Side-chain swaps in a minibinder against a bacterial carrier domain-containing protein

Target sequence, which may be one domain of the protein: MSTLEHIKALLDSALGLNGRAQHFDRSTPLLGGVPELDSMAVVSLINEMEEQFDIVIDDDDVSAETFETVGALVDFVEHKNGA

Starting binder, 71 residues: SAEEIVEEILRKAEIALRAGRGKLLRIAAPDATPEEVLEKIRRRARELGAEEFVRRYAPEFARAWRRRFGQ

Predicted starting complex, target first:
Amino acid sequence: MSTLEHIKALLDSALGLNGRAQHFDRSTPLLGGVPELDSMAVVSLINEMEEQFDIVIDDDDVSAETFETVGALVDFVEHKNGA
Amino acid sequence: SAEEIVEEILRKAEIALRAGRGKLLRIAAPDATPEEVLEKIRRRARELGAEEFVRRYAPEFARAWRRRFGQ
């Protein structure tokens, strides 16, 4: 399963989207585009990314740009995995 | 009660924000003051209702609190 497909599944579960994320692509806006992605949801999403991808995410590793689009999030995870 | 858990989350979030350890809480609202972030969280809890807010967010917030915001 690609990183993109893993991220889409994670967004569905972390944000409670009930399958809506399966139609997302790299250009899909997240912050400002998915109303479920609020301050509490960002905390949950980061925790789940750490577990699902077995990576460490420091607070200084992320910013609003990280969550601008699905593609930005995919690129962040791929960078942390040493791609 | 769920309402009490919501208030506990807000108190802990305030502690983190004022101590300069609340960066994750500010990602969705990067220009917001601590008071504005807390109001956004409270509004979300009102929109979802306390029980659904707790079900959705409380376990992960507790985990993040223990790990990232101090013991």

The site on this carrier domain-containing protein centres on a helix that presents hydrophobic M40, V42, V43 and I46 among polar S39, S44 and N47. Acidic target residues flank it, with D38 at one end and E48, E50 and E51 at the other. A neighbouring stretch adds D59, D60, V62, S63 and F67.

In the starting binder, helix 2 lies against the target from S39 to I46 and from D59 to F67. Helix 3 reaches target D38, and helix 4 runs from target M40 past N47 to E50 and D59. All structures and binding effects described here are computed predictions, not measurements. Each design makes one swap in the running best, which at first is the starting binder.

Design 1. E60→S changes a helix 4 glutamate that rests on target S44, hydrogen bonds to N47 through both backbone and side chain, and sits near E48. Predicted binding improves, and the swap is carried forward. Serine keeps the S44 contact and the backbone bond, although the side-chain bond goes and binder R67 also loses its bond to N47. Removing a negative charge beside target E48 probably outweighs those losses.

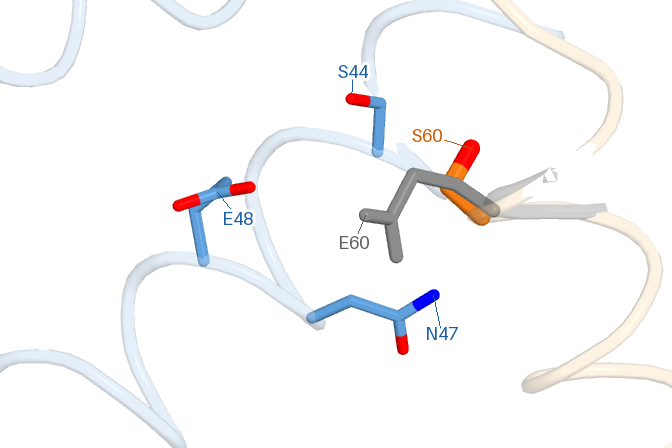
E60→S beside target S44, N47 and E48, with the old side chain in gray, the new one in orange and target residues in blue. Here and below, any dashes link polar atoms that lie close in one sampled model; the discussion ignores those that don't recur across predictions.

Design 2. L25→Q replaces a helix 2 leucine that lies against target V43 and hydrogen bonds through its backbone to S39. The swap greatly weakens modelled binding and is dropped. The binder cannot be placed on the target with confidence, so there are no new contacts to read. A polar amide is likely a poor cover for valine, which offers it no side-chain hydrogen bond in return for shedding water.

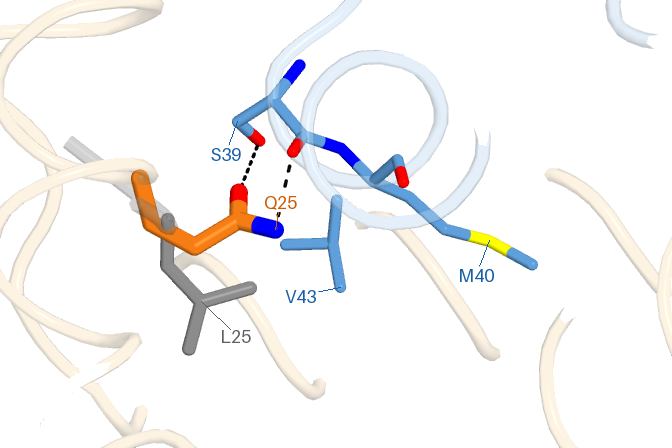
L25→Q with target S39, M40 and V43.

Design 3. A29→Y enlarges an alanine in the loop after helix 2 that has no consistent contact with the target. Relative to the running best, the swap is predicted to favor complex formation, and it is kept. Tyrosine settles against target D38. A ring here may cover an edge of the site that alanine cannot reach, or it may help to shape the binder's loop.

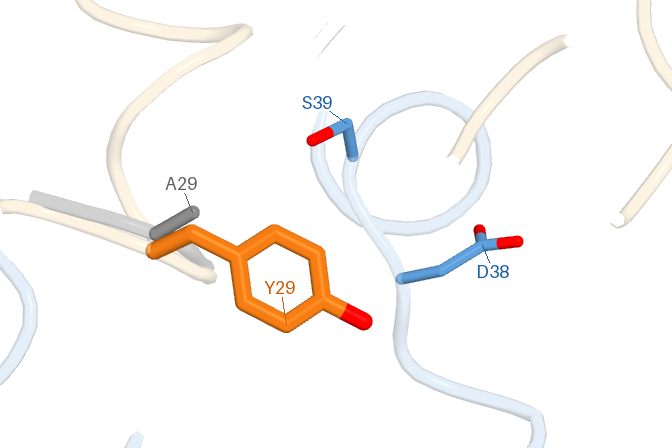
A29→Y with target D38 and S39.

Design 4. L24→K puts a positive charge in helix 2, where leucine contacts target I46 and D59. Computed binding deteriorates sharply, and leucine stays. No reliable arrangement of the complex emerges. Although lysine could in principle pair with target D59, the position appears to need a substantial nonpolar side chain against I46.

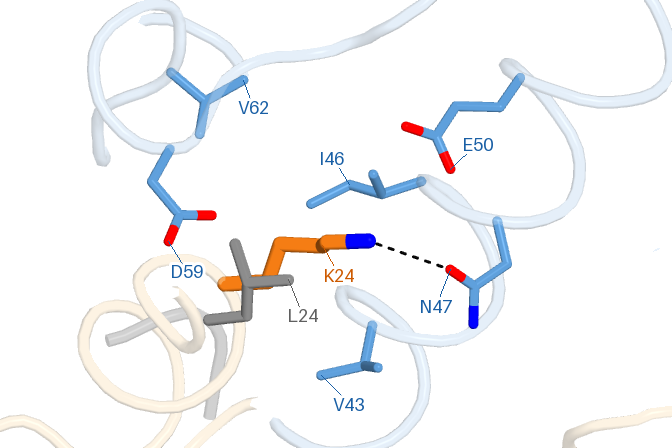
L24→K with target V43, I46, N47, E50, D59 and V62.

Design 5. R56→Y alters a helix 4 arginine that only grazes target A14, L15, G16 and S44. The expected effect is weaker binding, so arginine remains. Tyrosine brushes target G16 and S44, and binder L25 gains packing against target S39. These small changes do not explain the result.

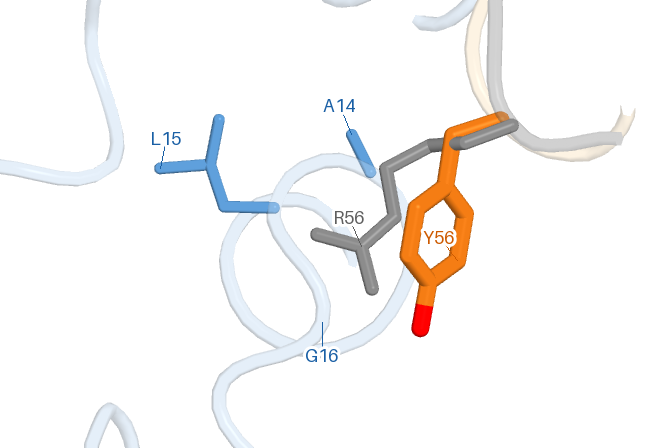
R56→Y with target A14, L15 and G16.

Design 6. Y29→H puts a smaller ring in place of the loop tyrosine that leans on target D38. In the model, complex formation seems about as favorable as before, and the running best keeps tyrosine. Histidine only skims target S39, while binder K23 gains a hydrogen bond to the backbone of target D59. Close packing on D38 from this position thus appears dispensable, unless the new bond compensates for it.

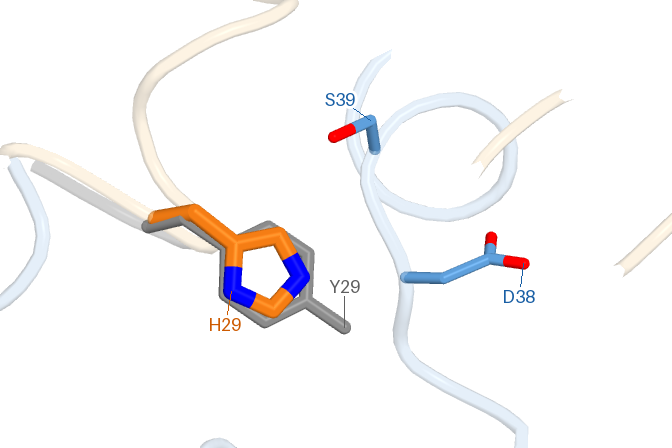
Y29→H with target D38 and S39.

Design 7. S60→A removes the hydroxyl from a helix 4 serine that now contacts target S44 and N47, with a backbone hydrogen bond to the latter. Predicted binding remains comparable, and serine is retained. Alanine touches both residues without the hydrogen bond. This suggests that serine's advantage over glutamate comes from being small and uncharged, with little owed to its hydroxyl.

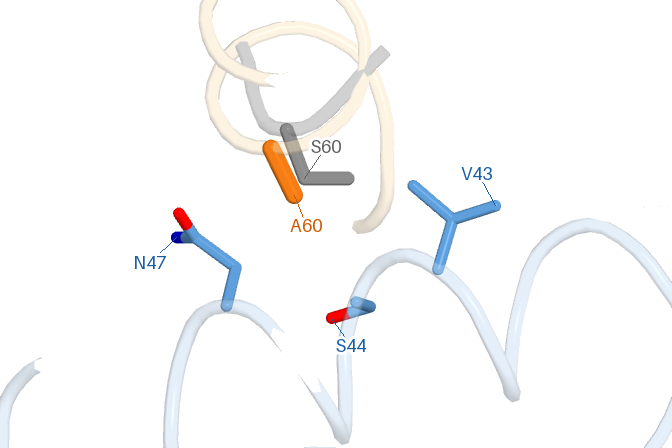
S60→A with target V43, S44 and N47.

Design 8. F69→M exchanges a phenylalanine near the end of helix 4 that sits against target V43. The swap leaves modelled binding much as it is and is not adopted. Methionine also reaches V43, while target N47 gains a hydrogen bond from binder S60 and packing from binder R63. Either hydrophobic side chain seems adequate, with no evident need for a ring.

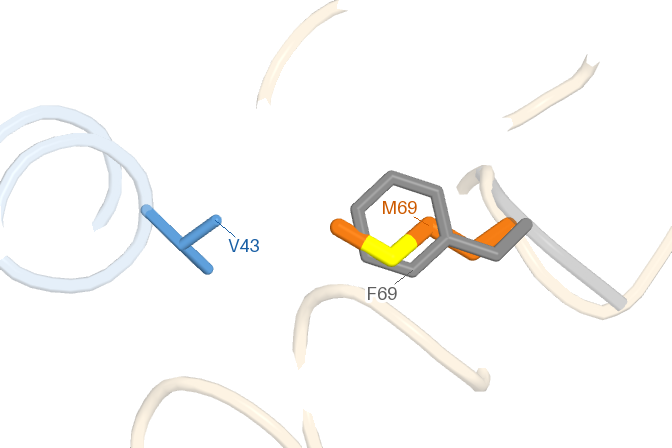
F69→M with target V43.

Design 9. A28→M lengthens a loop alanine that nestles against target D38. Relative to the running best, the swap is predicted to disfavor the complex, and alanine stays. Methionine reaches target L31, L37 and V42 as well as D38, and binder R63 gains contact with target N47, but binder I27 comes away from target S63. The extra bulk may disturb how the end of helix 2 sits, costing more than the added contacts supply.

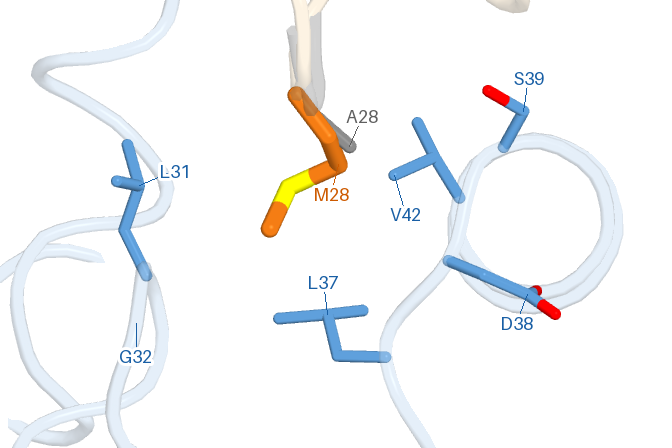
A28→M with target L31, G32, L37, D38, S39 and V42.

Design 10. A64→F places a ring on helix 4, where alanine scarcely reaches target V43. Computed binding improves, and this design becomes the running best. Phenylalanine packs against V43, and binder K23 gains hydrogen bonds to the backbone of target D59 and V62. Meanwhile, binder F69 leaves V43, and binder R68 loses its salt bridge to target E50 and its bond to the I57 backbone. Filling the space over the valine is the likeliest benefit, though the shifted polar contacts may contribute.

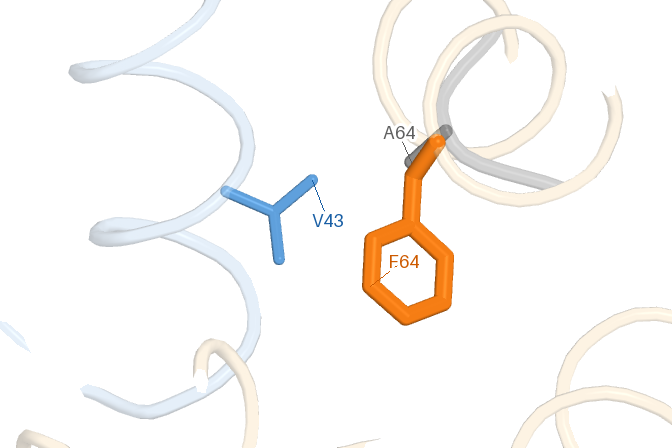
A64→F with target V43.

Design 11. L25→A trims the helix 2 leucine that covers target V43 and bonds through its backbone to S39. The swap severely weakens predicted binding and is set aside. Alanine preserves the hydrogen bond but no longer reaches V43. The backbone bond alone is apparently insufficient, which points to leucine's hydrophobic packing as a major contribution.

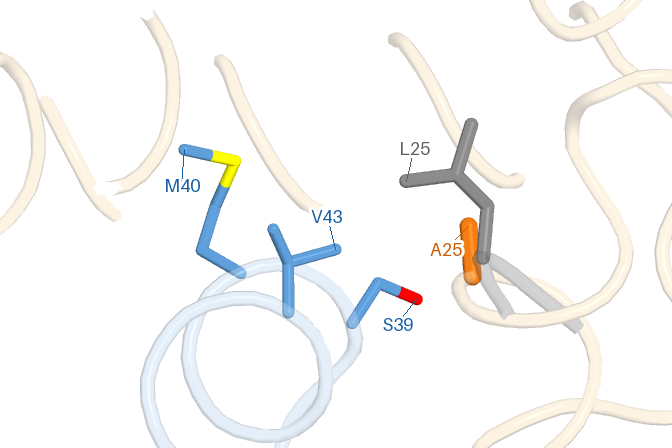
L25→A with target S39, M40 and V43.

Design 12. F64→W enlarges the helix 4 ring that rests on target V43. Compared with the running best, the swap seems to disfavor the modelled complex, so phenylalanine is kept. Tryptophan still contacts V43, but binder L25 no longer does. The larger ring probably crowds the leucine off the valine they share.

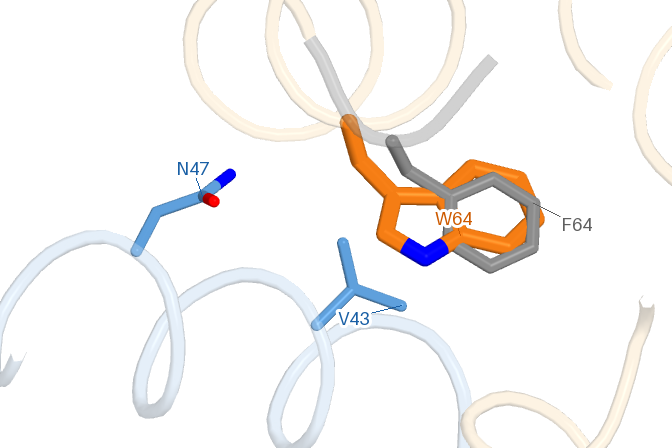
F64→W with target V43 and N47.

Design 13. L25→F substitutes an aromatic side chain for the leucine that meets target V43 and S39. Expected binding deteriorates, and leucine remains. Phenylalanine keeps the backbone bond to S39 and packs against both residues, while binder S60 gains hydrogen bonds to target S44 and N47. The contacts alone do not account for the decline. It is milder than with glutamine or alanine, suggesting that hydrophobic bulk helps but leucine's shape fits better.

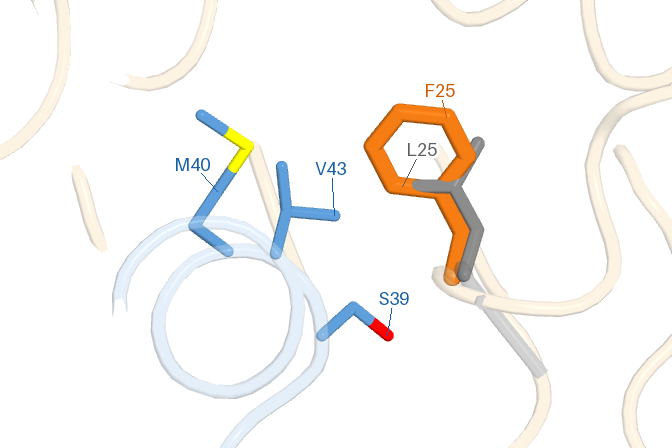
L25→F with target S39, M40 and V43.

Design 14. I27→Q introduces a polar group in helix 2, where isoleucine lies among target V42, V62, S63 and F67. The computed effect is much weaker binding, and the swap is discarded. Glutamine still touches V42, V62 and F67 and hydrogen bonds to the S63 backbone. Binder L24 shifts from target D59 to V62. The new bond probably cannot repay the cost of burying an amide in this largely nonpolar pocket.

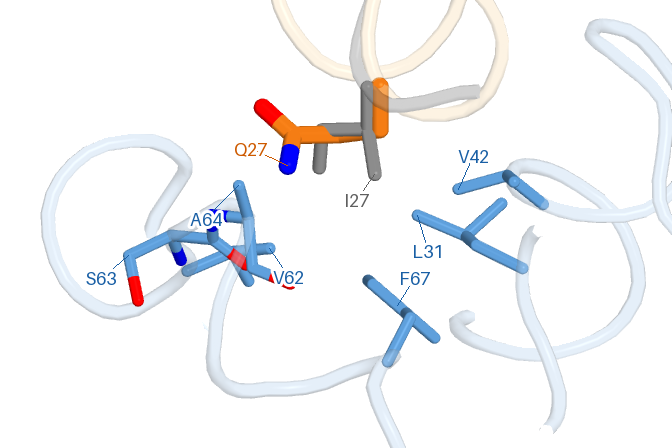
I27→Q with target L31, V42, V62, S63, A64 and F67.

Design 15. R21→Y replaces a helix 2 arginine that has only glancing contact with target D59. Complex formation is predicted to be less favorable than for the running best, which keeps arginine. Tyrosine's contact with D59 is just as marginal, so direct contacts offer no explanation. Losing positive charge near an acidic surface is one possibility.

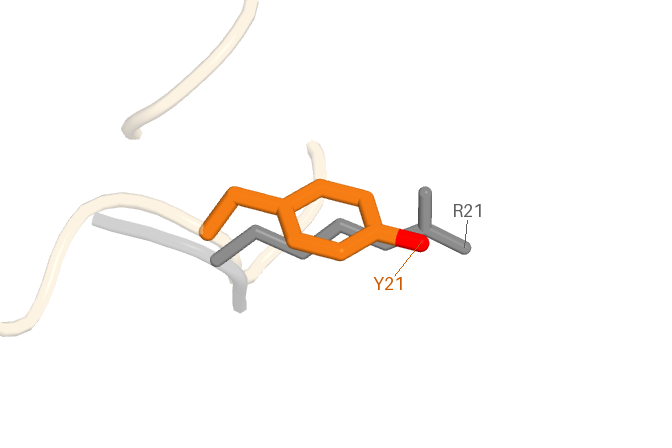
R21→Y, with no target residue near enough to be drawn.

Design 16. R44→F changes a helix 3 arginine that lies against target D38, forms a salt bridge with it and hydrogen bonds to the backbone of P35. Modelled binding deteriorates, and the swap is not kept. Phenylalanine maintains the packing on D38 but makes neither polar interaction. Covering the aspartate appears to be a poor substitute for pairing with its charge.

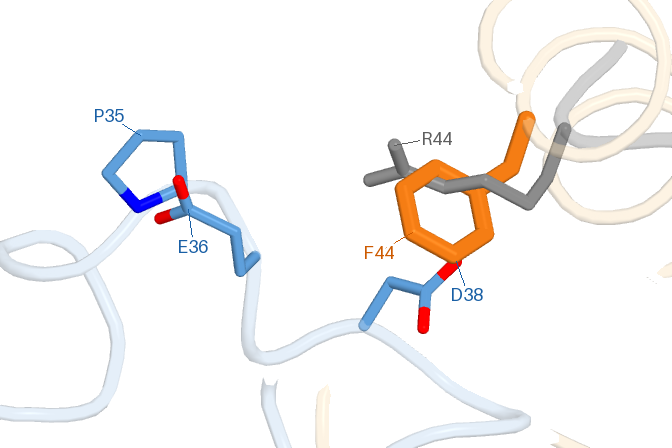
R44→F with target P35, E36 and D38.

Design 17. R68→V shortens a helix 4 arginine that forms a salt bridge with target D59. The swap is expected to weaken binding, so arginine stays. Valine makes no lasting contact with the target. The missing charge pair is the simplest explanation, and valine's low preference for helices may add to the cost.

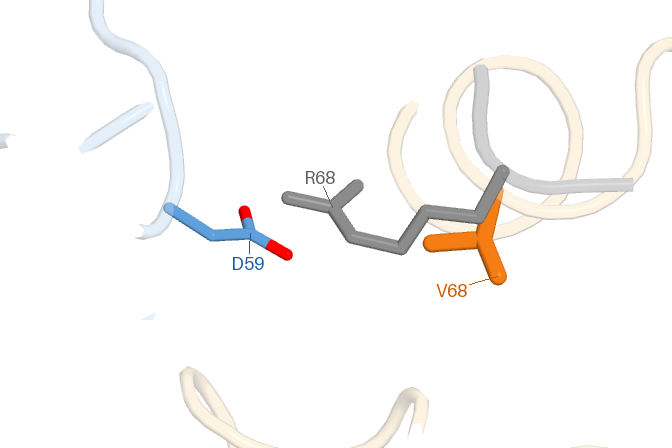
R68→V with target D59.

Design 18. R44→Q puts a neutral, polar side chain in place of the arginine that engages target D38 and the P35 backbone. Relative to the running best, the swap disfavors the predicted complex and is dropped. Glutamine makes only faint contact with target E36, D38 and M40. Taken with the phenylalanine result, this suggests that the position depends on arginine's charge and reach.

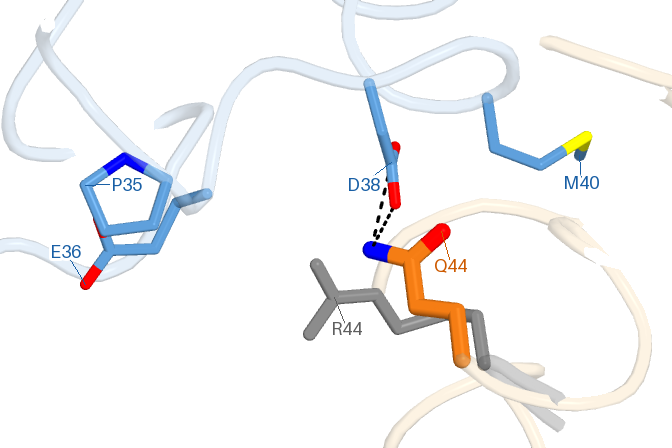
R44→Q with target P35, E36, D38 and M40.

Design 19. L24→A cuts back the helix 2 leucine that rests against target I46 and D59. Computed binding deteriorates, and leucine is retained. Alanine merely brushes target S39, V42, V43, I46 and D59. At target N47, binder S60 gains a backbone hydrogen bond while binder R63 loses its bond. The penalty is smaller than with lysine, plausibly because leaving a hydrophobic patch underfilled costs less than pressing a charge onto it.

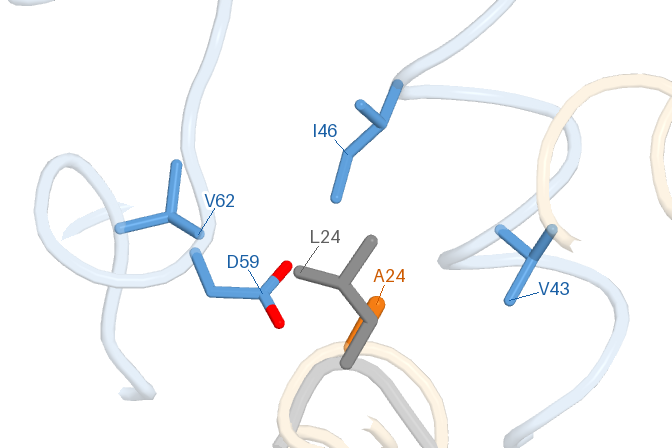
L24→A with target V43, I46, D59 and V62.

The best overall is design 10, which carries E60→S, A29→Y and A64→F. It is predicted to bind far better than the starting binder, and its interface is modelled with confidence.

Final binder sequence: SAEEIVEEILRKAEIALRAGRGKLLRIAYPDATPEEVLEKIRRRARELGAEEFVRRYAPSFARFWRRRFGQ

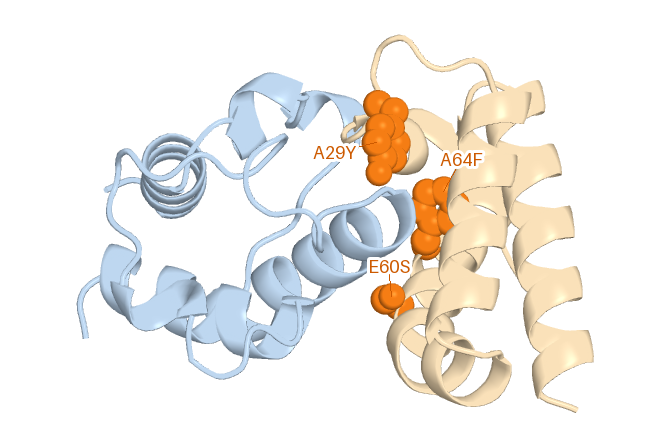
The whole final complex, with the target in pale blue, the binder in pale orange and side chains that differ from the start as orange spheres.

Against this target, the predictions favor a closely fitted hydrophobic centre supplied by helix 2. Binder L24 covers target I46, binder L25 covers target V43, and binder I27 sits among target V42, V62 and F67. Polar or charged swaps here are very costly, as is alanine at position 25. Phenylalanine at binder position 64 adds to the cover over V43, while position 69 accepts phenylalanine or methionine, at least with alanine at 64. Binder I9, I41, F53, Y57 and F61 surround target M40, though their contributions are untested.

Around that centre, the predictions favor positive charge facing the target's acidic residues, notably binder R44 at target D38 and binder R68 at target D59. Arginine also does better than tyrosine at binder positions 21 and 56, for less clear reasons. Binder position 60 is best small and neutral, and position 29 suits tyrosine or histidine. The models argue against an acidic side chain near target E48 and against excess bulk, such as methionine at binder position 28, phenylalanine at 25 or tryptophan at 64, even when the larger residue touches more of the target.